# Nanobody substitutions against dephospho-CoA kinase

The target is dephospho-CoA kinase from Candidatus Naiadarchaeales.

Target sequence: MKIIAFVGMPGSGKTLATDFLKEKGISVFRLGDLTDDELKKRKLPRNEENERKIREELRGKFGMQVYADYAVKKLKLLDSKPYVAALDGVRSFEEYSLLKKEFGDDFCAVGLMSGAKIRHSRLHVRPERSLTKEQCVSRDESELKNLNHGSTISMADYHLINEGSDKEHFKREVLALIEKITHHKV

Starting nanobody, numbered sequentially along the chain: QVQLVESGGGLVQAGDSLRLACAASGITFSNSLMGWFRQAPGKEREYIARIGLFGSSTYYADSVKGRYTISRDNAKNTAYLQMNSLKPEDTANYYCAAIDLFDTETPLPDFDYWGQGTQVTVSS

A model of the two together, with the target as the first chain:
């Protein structure tokens, strides 16, 4: 089973790329399900404040890899293994490192590359949770300094440039790469 | 019934080494995050070490970093704490703790299961 993770800075198209795989019936495993399960156990409403508090608590107490501990175990316990699965929410270098150690060449990280100006423009004009220029810079710095996400992007097995506005072109590039990685038609 | 049983404590001299073991039963050990804590008389319990599910991700408190090594053997359902270059300040009751990352009922921010502790006394 090949395991695909899209990695990249905010606004690089990770969610869009993951959605293309979902549309093709590829199973997506969310690292964030650990947070959702925790909200349910605590009987807390699902909102950004509660999600952030839980993420910070779990990472602080159990380590920056804890979300990948959860995801790796879930993948290893699958009764029926598909030829490919996707991981959503791989962010810290500790998460990447654990996945690579446990799955070796079966784990493929795909770095999505977009210039900072383009990414910031996308984040500014989006209909929900739009960001100012200052917020975009602050979020980029947090991804690099707190999560070491630059190391994850640099170590990715493949890179795709996503600087255009044509979603169908980007979709074709993503799916072609998945076919190359898996040796299967998508 | 979940049980965590610490062993390997005792009286030693400064500079000596000890190896603590924490044997687990009634728990899915390979799904469990493992930690070590210590409590000296009159002090709050200190979180001193942690190890992830797959053994490669570790944490150490500054007070023990470089002297203590946490490890796990999933085949034996046992976690270990190797303690080197012991100091009188390391004198404490040592507890192992566990939490099943996949527990569907208990919130995760606290370790759910605790051993009774093993005493380590380091004389000058």
């Amino acid at each position: 089973m090949k395991i695909i993770a899209f990695v990249g800075m905010p606004g690089s198209g990770k969610t869009l790329a993951t959605d293309f795989l979902k549309e093709k019936g590829i199973s997506v495993f969310r690292l964030g399900d650990l947070t959702d399960d925790e909200l349910k156990k605590r009987k807390l409403p699902r909102n950004e404040e509660n999600e952030r508090k839980i993420r910070e608590e779990l990472r602080g107490k159990f380590g920056m890899q804890v979300y990948a501990d959860y995801a790796v175990k879930k993948l290893k316990l699958l009764d029926s293994k598909p030829y490919v699965a996707a991981l959503d929410g791989v962010r810290s270098f500790e998460e990447y490192s654990l996945l690579k150690k446990e799955f070796g060449d079966d784990f493929c990280a795909v770095g999505l590359m977009s210039g900072a100006k383009i990414r910031h423009s996308r984040l500014h004009v989006r209909p929900e949770r739009s960001l100012t220029k200052e917020q975009c810079v602050s979020r980029d710095e947090s991804e690099l300094k707190n999560l070491n996400h630059g190391s994850t992007i640099s170590m990715a097995d493949y890179h795709l440039i996503n600087e255009g506005s044509d979603k169908e072109h980007f979709k074709r590039e993503v799916l072609a790469l998945i076919e190359k990685i898996t040796h299967h038609k998508v | 019934q979940v049980q965590l049983v610490e062993s390997g404590g005792g009286l030693v001299q400064a500079g000596d080494s000890l190896r603590l073991a924490c044997a687990a039963s009634g728990i899915t050990f390979s799904n469990s995050l493992m930690g070590w804590f210590r409590q000296a008389p009159g002090k709050e319990r200190e979180y001193i070490a942690r190890i992830g599910l797959f053994g490669s991700s570790t944490y150490y408190a500054d007070s023990v970093k470089g002297r203590y090594t946490i490890s796990r053997d999933n085949a034996k359902n046992t976690a270990y704490l190797q303690m080197n270059s012991l100091k009188p300040e390391d004198t404490a009751n040592y507890y192992c703790a566990a939490i099943d990352l996949f527990d569907t009922e208990t919130p995760l921010p606290d370790f759910d299961y605790w051993g009774q502790g093993t005493q380590v006394t380091v004389s000058s």

All structures and outcomes here come from computational prediction, and real binding may differ.

Trial 1. F54G removes the side chain of the binder's Phe54, in CDR2, which rests against target residues Asp69, Val72, Lys73, Leu98 and Glu102. With F54G, the binder is predicted to grip the target far worse than the starting design, which remains the current lead. No reliable bound arrangement emerges. The ring probably anchors CDR2 by covering Val72, Leu98 and the nonpolar stems of their charged neighbors, and glycine leaves that surface bare.

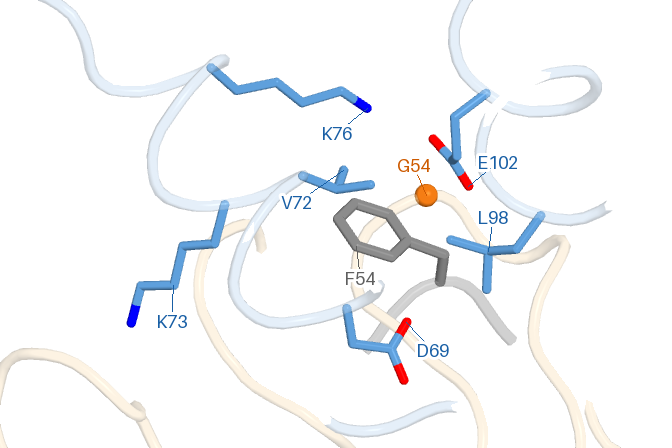
F54G near target residues Asp69, Val72, Lys73 and Leu98, with the old side chain in gray, the new in orange and the target's residues in blue. These views use one predicted model apiece and draw its polar contacts as dashes; only those that persist from model to model count as bonds in the text.

Trial 2. F54N puts a small amide in place of the same ring, which lies over the target's Val72 and Leu98. According to the prediction, F54N makes the binder far worse at holding the target, and the current lead stands. The variant cannot be placed with confidence. Asparagine is likely too short and polar to cover this patch.

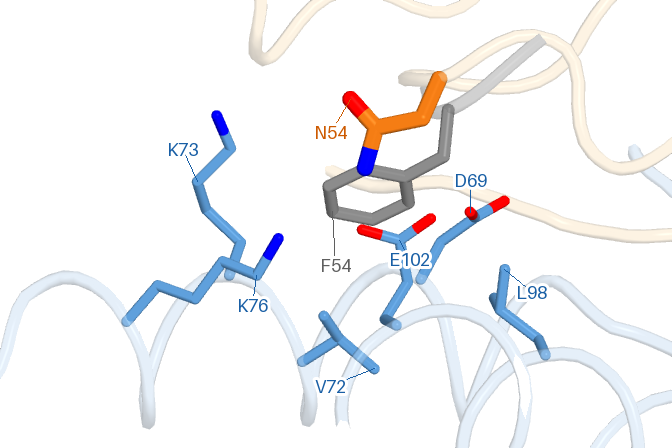
F54N, laid onto the earlier design's pose, with target residues Asp69, Val72, Lys73 and Leu98.

Trial 3. L108F enlarges the binder's Leu108, in CDR3, which lies against the target's Glu38 and Leu58 and hydrogen bonds to Glu38 through its backbone. Compared with the current lead, L108F is computed to be about equivalent, and it is not kept. Phenylalanine makes the same contacts, backbone bond included. There appears to be room for a ring here, but little to gain from one.

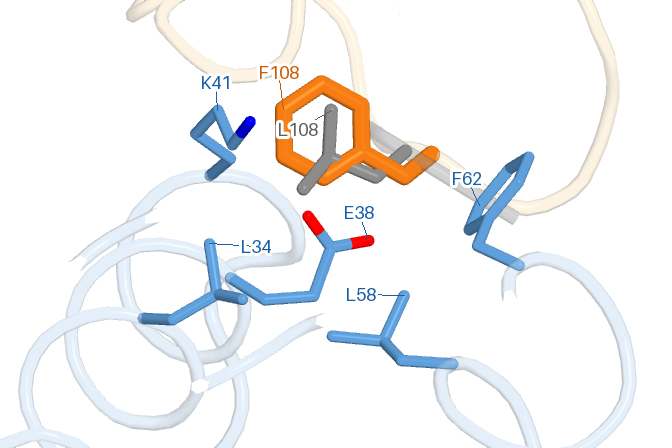
L108F with target residues Leu34, Glu38, Leu58 and Phe62.

Trial 4. F102V shrinks the binder's Phe102, a CDR3 residue that leans on the target's Tyr70, Lys73 and Lys74. In the model, F102V renders the binder far less sticky toward the target, so Phe102 stays. No convincing complex forms. Valine is hydrophobic too, but probably lacks the reach and flat face needed to lie against a tyrosine and the long lysine side chains.

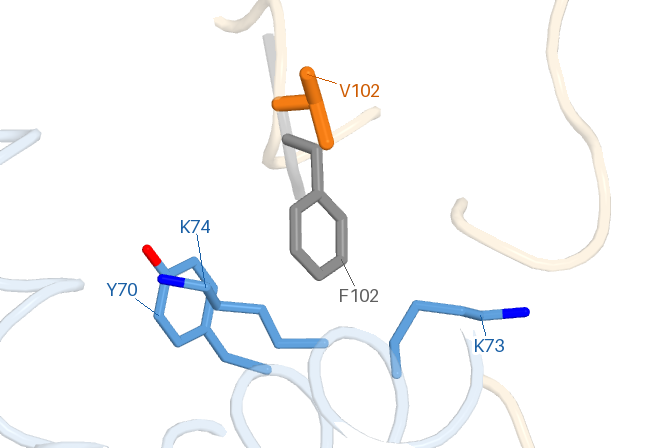
F102V, laid onto the earlier design's pose, with target residues Tyr70, Lys73 and Lys74.

Trial 5. S30E adds a negative charge at the binder's Ser30, in CDR1, which only grazes the target's Lys73. With S30E, the expected grip is worse than that of the current lead, and the substitution is dropped. Glutamate also just brushes Lys73 and forms no salt bridge. Elsewhere, the binder's Leu53 loses its backbone hydrogen bond to target Asp69, and its Leu101 comes away from target Leu34 and Asp69. The longer side chain may disturb how the neighboring loops sit.

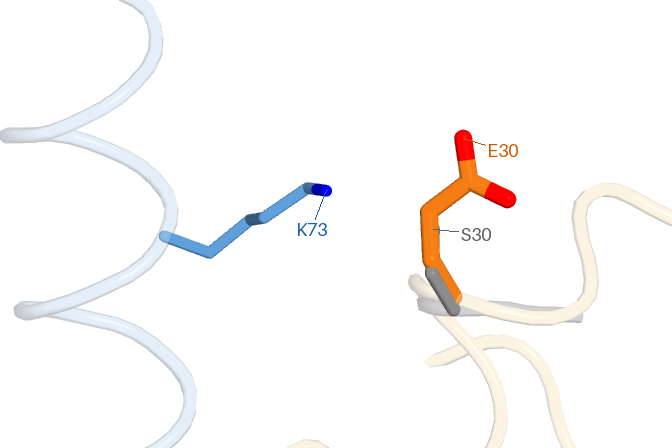
S30E beside the target's Lys73.

Trial 6. S30K places a positive charge on the same binder serine, at the fringe of the target's Lys73. The prediction has S30K holding the target far worse, and the current lead is unchanged. The binder finds no dependable position. Repulsion from Lys73 may contribute, but since both charges do worse than serine, the shared problem is more plausibly side-chain length.

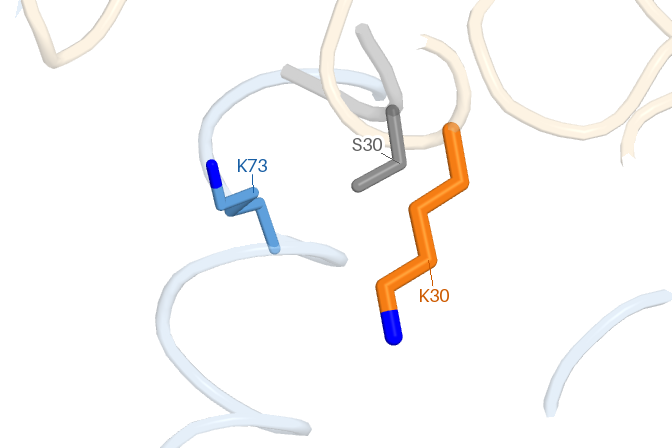
S30K beside the target's Lys73.

Trial 7. F54M swaps the binder's ring on target Asp69, Val72, Lys73, Leu98 and Glu102 for a flexible hydrophobic chain. Against the current lead, F54M comes out worse in predicted binding and is set aside. Methionine keeps Val72 and Glu102 and reaches Lys76, but gives up Asp69, Lys73 and Leu98. The binder's Tyr47 and Arg50 also lose contacts with target Lys61, as does its Leu101 with target Leu34. Hydrophobic bulk seems to preserve the complex, while a full fit needs the ring's shape.

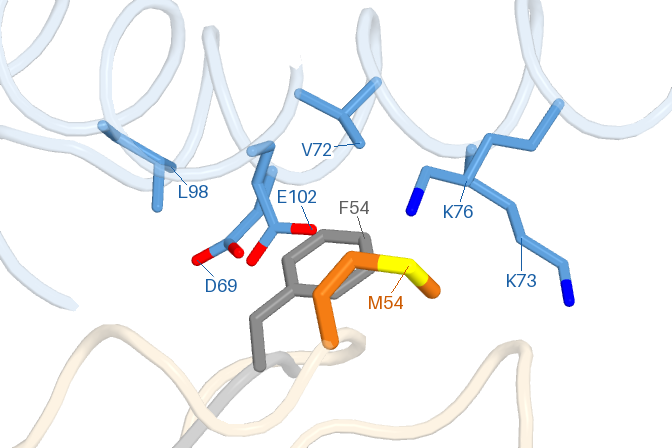
F54M with target residues Val72, Lys73, Lys76, Leu98 and Glu102.

Trial 8. N31Y replaces the binder's Asn31, in CDR1, which hydrogen bonds to the target's Lys73. As modelled, N31Y leaves the binder far less sticky toward the target, and Asn31 is retained. No trustworthy arrangement is found. Tyrosine probably cannot reproduce the short amide's bond, and may crowd a lysine that the binder's Phe54 and Phe102 also touch.

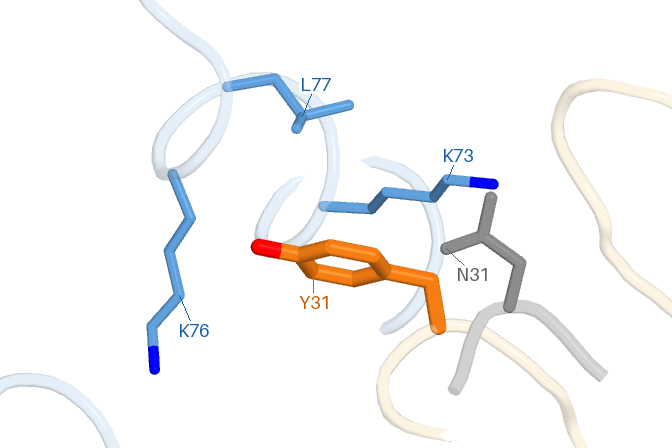
N31Y with target residues Lys73, Lys76 and Leu77.

Trial 9. T58N changes the binder's Thr58, a CDR2 residue with no consistent target contact. With T58N, the binder is predicted to grip better, and this variant becomes the current lead. Asn58 has no consistent contact at this stage either. The binder's Arg50 shifts a hydrogen bond from the backbone of target Phe62 to that of Gly60. Binder Ser56 leaves target Lys101, and binder Pro109 loses its backbone bond to target Lys61. These changes do not clearly explain the gain.

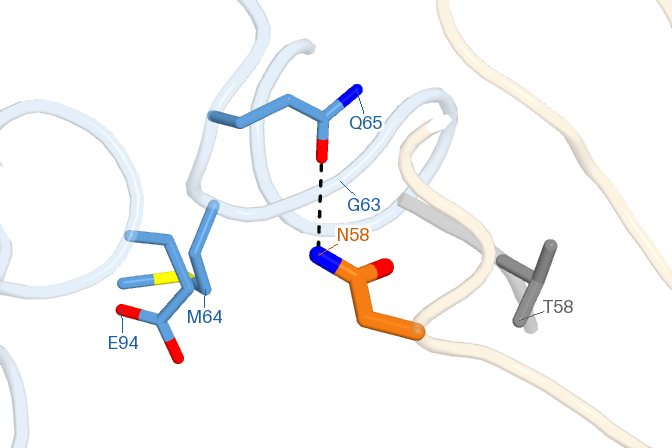
T58N with target residues Gly63, Met64, Gln65 and Glu94.

Trial 10. D103P puts proline at the binder's Asp103, in CDR3, whose backbone hydrogen bonds to the target's Lys41. According to the prediction, D103P makes the binder far worse at holding the target, and the T58N design remains the current lead. The model settles on no credible complex. Proline restricts the backbone, and may bend the loop enough to displace both this bond and the adjacent Phe102.

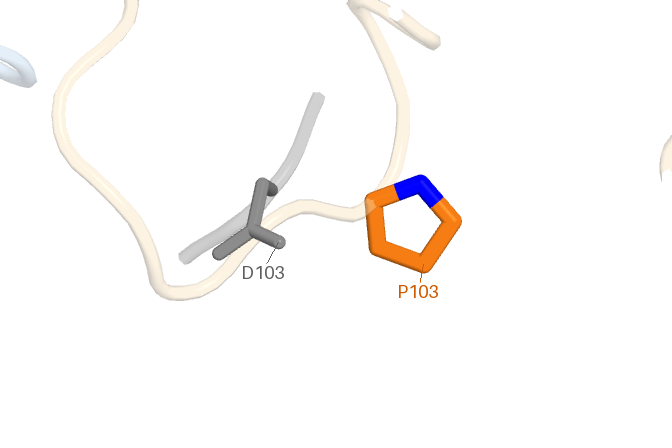
D103P, with no target residue close enough to be drawn.

Trial 11. G52Y adds a large ring at the binder's Gly52, in CDR2, which lightly touches the target's Gln65 and Asp69. Relative to the current lead, computed binding with G52Y is far worse, so Gly52 stays. The variant has no well-defined placement. Glycine likely lets the loop approach closely, and tyrosine may clash with the target or distort the turn carrying the binder's Leu53 and Phe54.

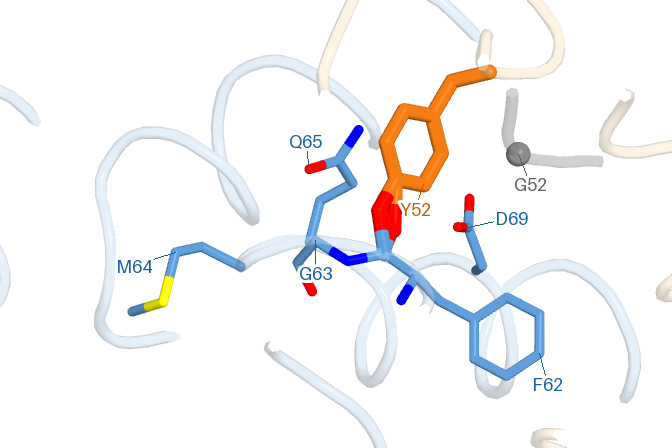
G52Y with target residues Phe62, Gly63, Gln65 and Asp69.

Trial 12. R50N shortens and neutralizes the binder's Arg50, in CDR2, which hydrogen bonds to the backbone of target Gly60 and Lys61 and lies against Lys61 and Phe62. In the model, R50N renders the binder stickier toward the target, and T58N/R50N becomes the current lead. Asparagine keeps the bond to the Lys61 backbone and the contact with Phe62, and gives up the rest. A compact amide may supply what matters here without setting a positive charge beside a lysine.

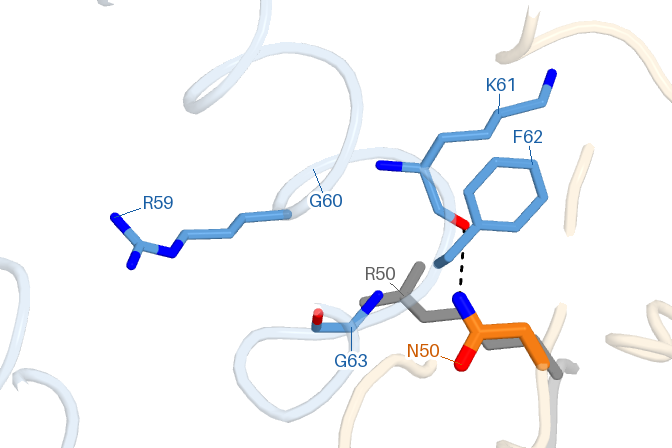
R50N with target residues Arg59, Gly60, Lys61 and Phe62.

Trial 13. I99V trims a carbon from the binder's Ile99, in CDR3, which sits against the target's Phe62. With I99V, the predicted grip is about the same as the current lead's, and Ile99 is kept. Valine still meets Phe62, suggesting that either branched hydrophobic side chain is enough.

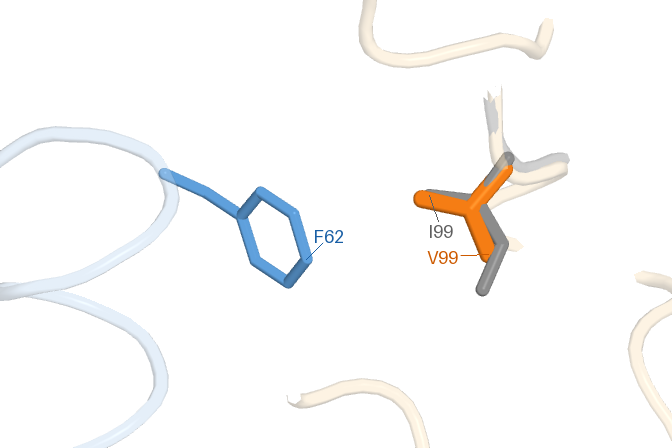
I99V beside the target's Phe62.

Trial 14. P109T replaces the binder's Pro109, in CDR3, which in the current lead only skims target Glu38, Arg42, Glu57, Lys61 and Phe62. The prediction has P109T holding the target better, making T58N/R50N/P109T the current lead. Thr109 forms a backbone hydrogen bond to Lys61, a link this position had in the starting design, while the binder's Phe111 loses its contact with that lysine. Removing the proline ring may free the backbone to settle into a better bonding geometry.

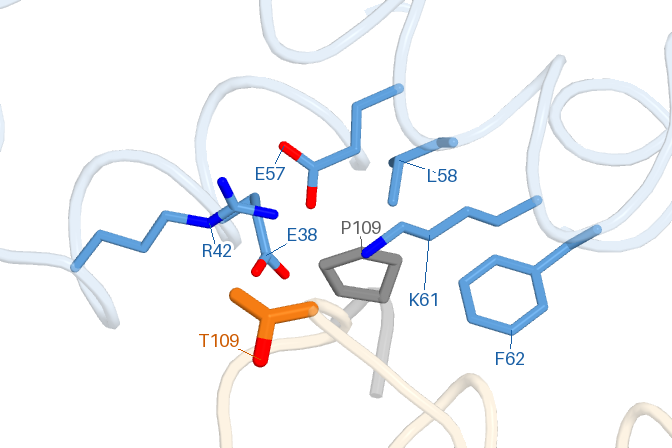
P109T with target residues Glu38, Arg42, Glu57, Lys61 and Phe62.

Trial 15. D110E lengthens the binder's Asp110, in CDR3, which by now makes only glancing contact with the target's Lys61 and Phe62. Set against the current lead, D110E is computed to be equivalent and is not adopted. Glutamate merely brushes Lys61, and the binder's Phe54 picks up target Lys76. The salt bridge that Asp110 made with Lys61 in the starting design does not return, so the extra reach seems to go unused.

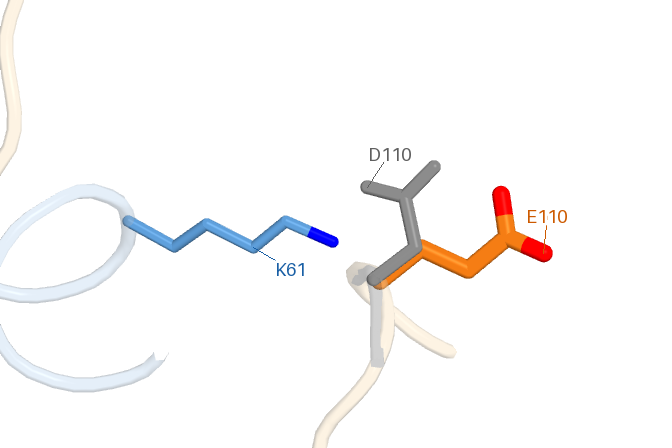
D110E beside the target's Lys61.

Trial 16. L108R puts a positive charge at the binder's Leu108, which rests on target Glu38 and Leu58 and bonds to Glu38 through its backbone. As modelled, L108R leaves the binder no more or less sticky, and the current lead stands. Arginine keeps the backbone bond, forms salt bridges with target Asp37 and Glu38, and lies against Leu34, Glu38 and Phe62. It also comes close to the positive Lys41, which loses its bond to the backbone of binder Thr106. Smaller shifts occur around target Lys73 and Lys76. The gains and costs may cancel, or this side chain may simply matter little.

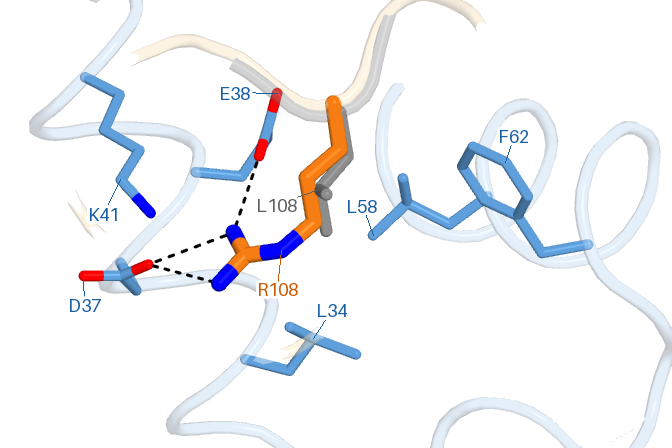
L108R with target residues Leu34, Asp37, Glu38, Lys41 and Phe62.

Trial 17. L108A cuts the same binder leucine, on target Glu38 and Leu58, back to a methyl group. With L108A, the binder is expected to grip about the same, and Leu108 stays. Alanine touches target Phe62 instead and retains the backbone bond to Glu38. Every residue tried here keeps that bond and performs similarly, which suggests that the backbone does most of the work.

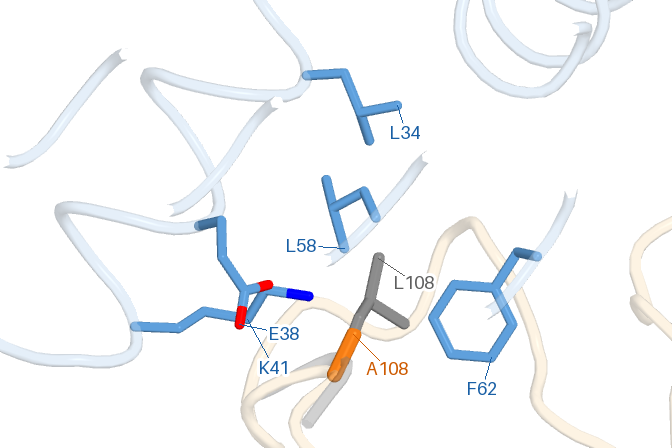
L108A with target residues Leu34, Glu38, Leu58 and Phe62.

Trial 18. F54Y adds a hydroxyl to the binder's Phe54, which covers target Asp69, Val72, Lys73, Leu98 and Glu102 and now also bonds to Lys101 through its backbone. According to the prediction, F54Y makes the binder worse at holding the target, and the current lead is retained. Tyrosine keeps most of these contacts but trades Leu98 for Lys76, and the binder's Leu33 loses target Val66. Methionine also lost Leu98, so a close nonpolar fit there may matter, with the hydroxyl pushing the ring away.

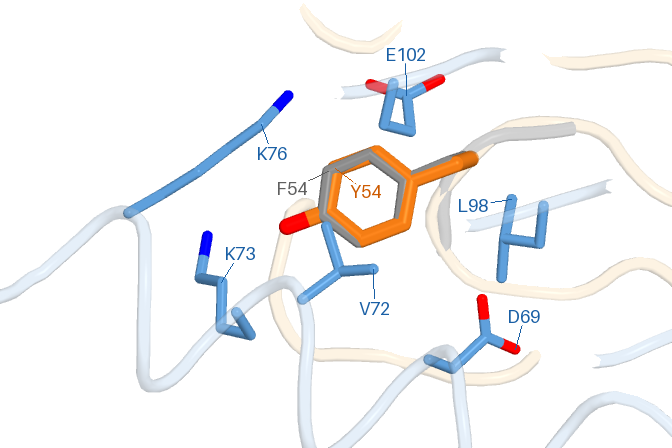
F54Y with target residues Val72, Lys73, Lys76, Leu98 and Glu102.

The best design overall carries T58N/R50N/P109T. It is predicted to bind far better than the starting nanobody, with a confidently modelled interface. In this complex, the binder's Asn58 hydrogen bonds to target Gln65 and rests against Glu94, and its Ser30 joins Asn31 in bonding to target Lys73.

Final sequence: QVQLVESGGGLVQAGDSLRLACAASGITFSNSLMGWFRQAPGKEREYIANIGLFGSSNYYADSVKGRYTISRDNAKNTAYLQMNSLKPEDTANYYCAAIDLFDTETPLTDFDYWGQGTQVTVSS

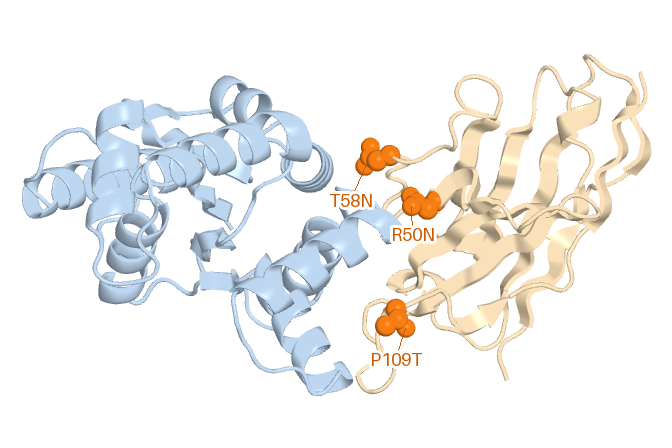
The whole final complex, with the target in pale blue, the binder in pale orange and the side chains that differ from the start as orange spheres.

The predictions favor a binder that lays aromatic rings on this largely helical, lysine-rich surface. Phenylalanine is preferred at binder position 54, over target Val72 and Leu98, and at 102, against target Tyr70 and Lys73. The binder's Leu33, Ile99 and Phe111 gather around target Phe62, with valine an equal option at 99, and its Leu101 meets target Leu34 and Tyr70. Compact, neutral polar residues suit the surrounding binder positions: serine at 30, asparagine at 31, 50 and 58, and threonine at 109.

CDR3 also holds on through backbone hydrogen bonds to target Glu38, Lys41 and Lys61. Binder position 108 accepts small, aromatic or charged side chains, and either acidic residue serves at 110. The predictions argue against smaller or more polar replacements at 54, valine at 102, long charged side chains at 30, bulky rings at 31 or 52, and proline at 103.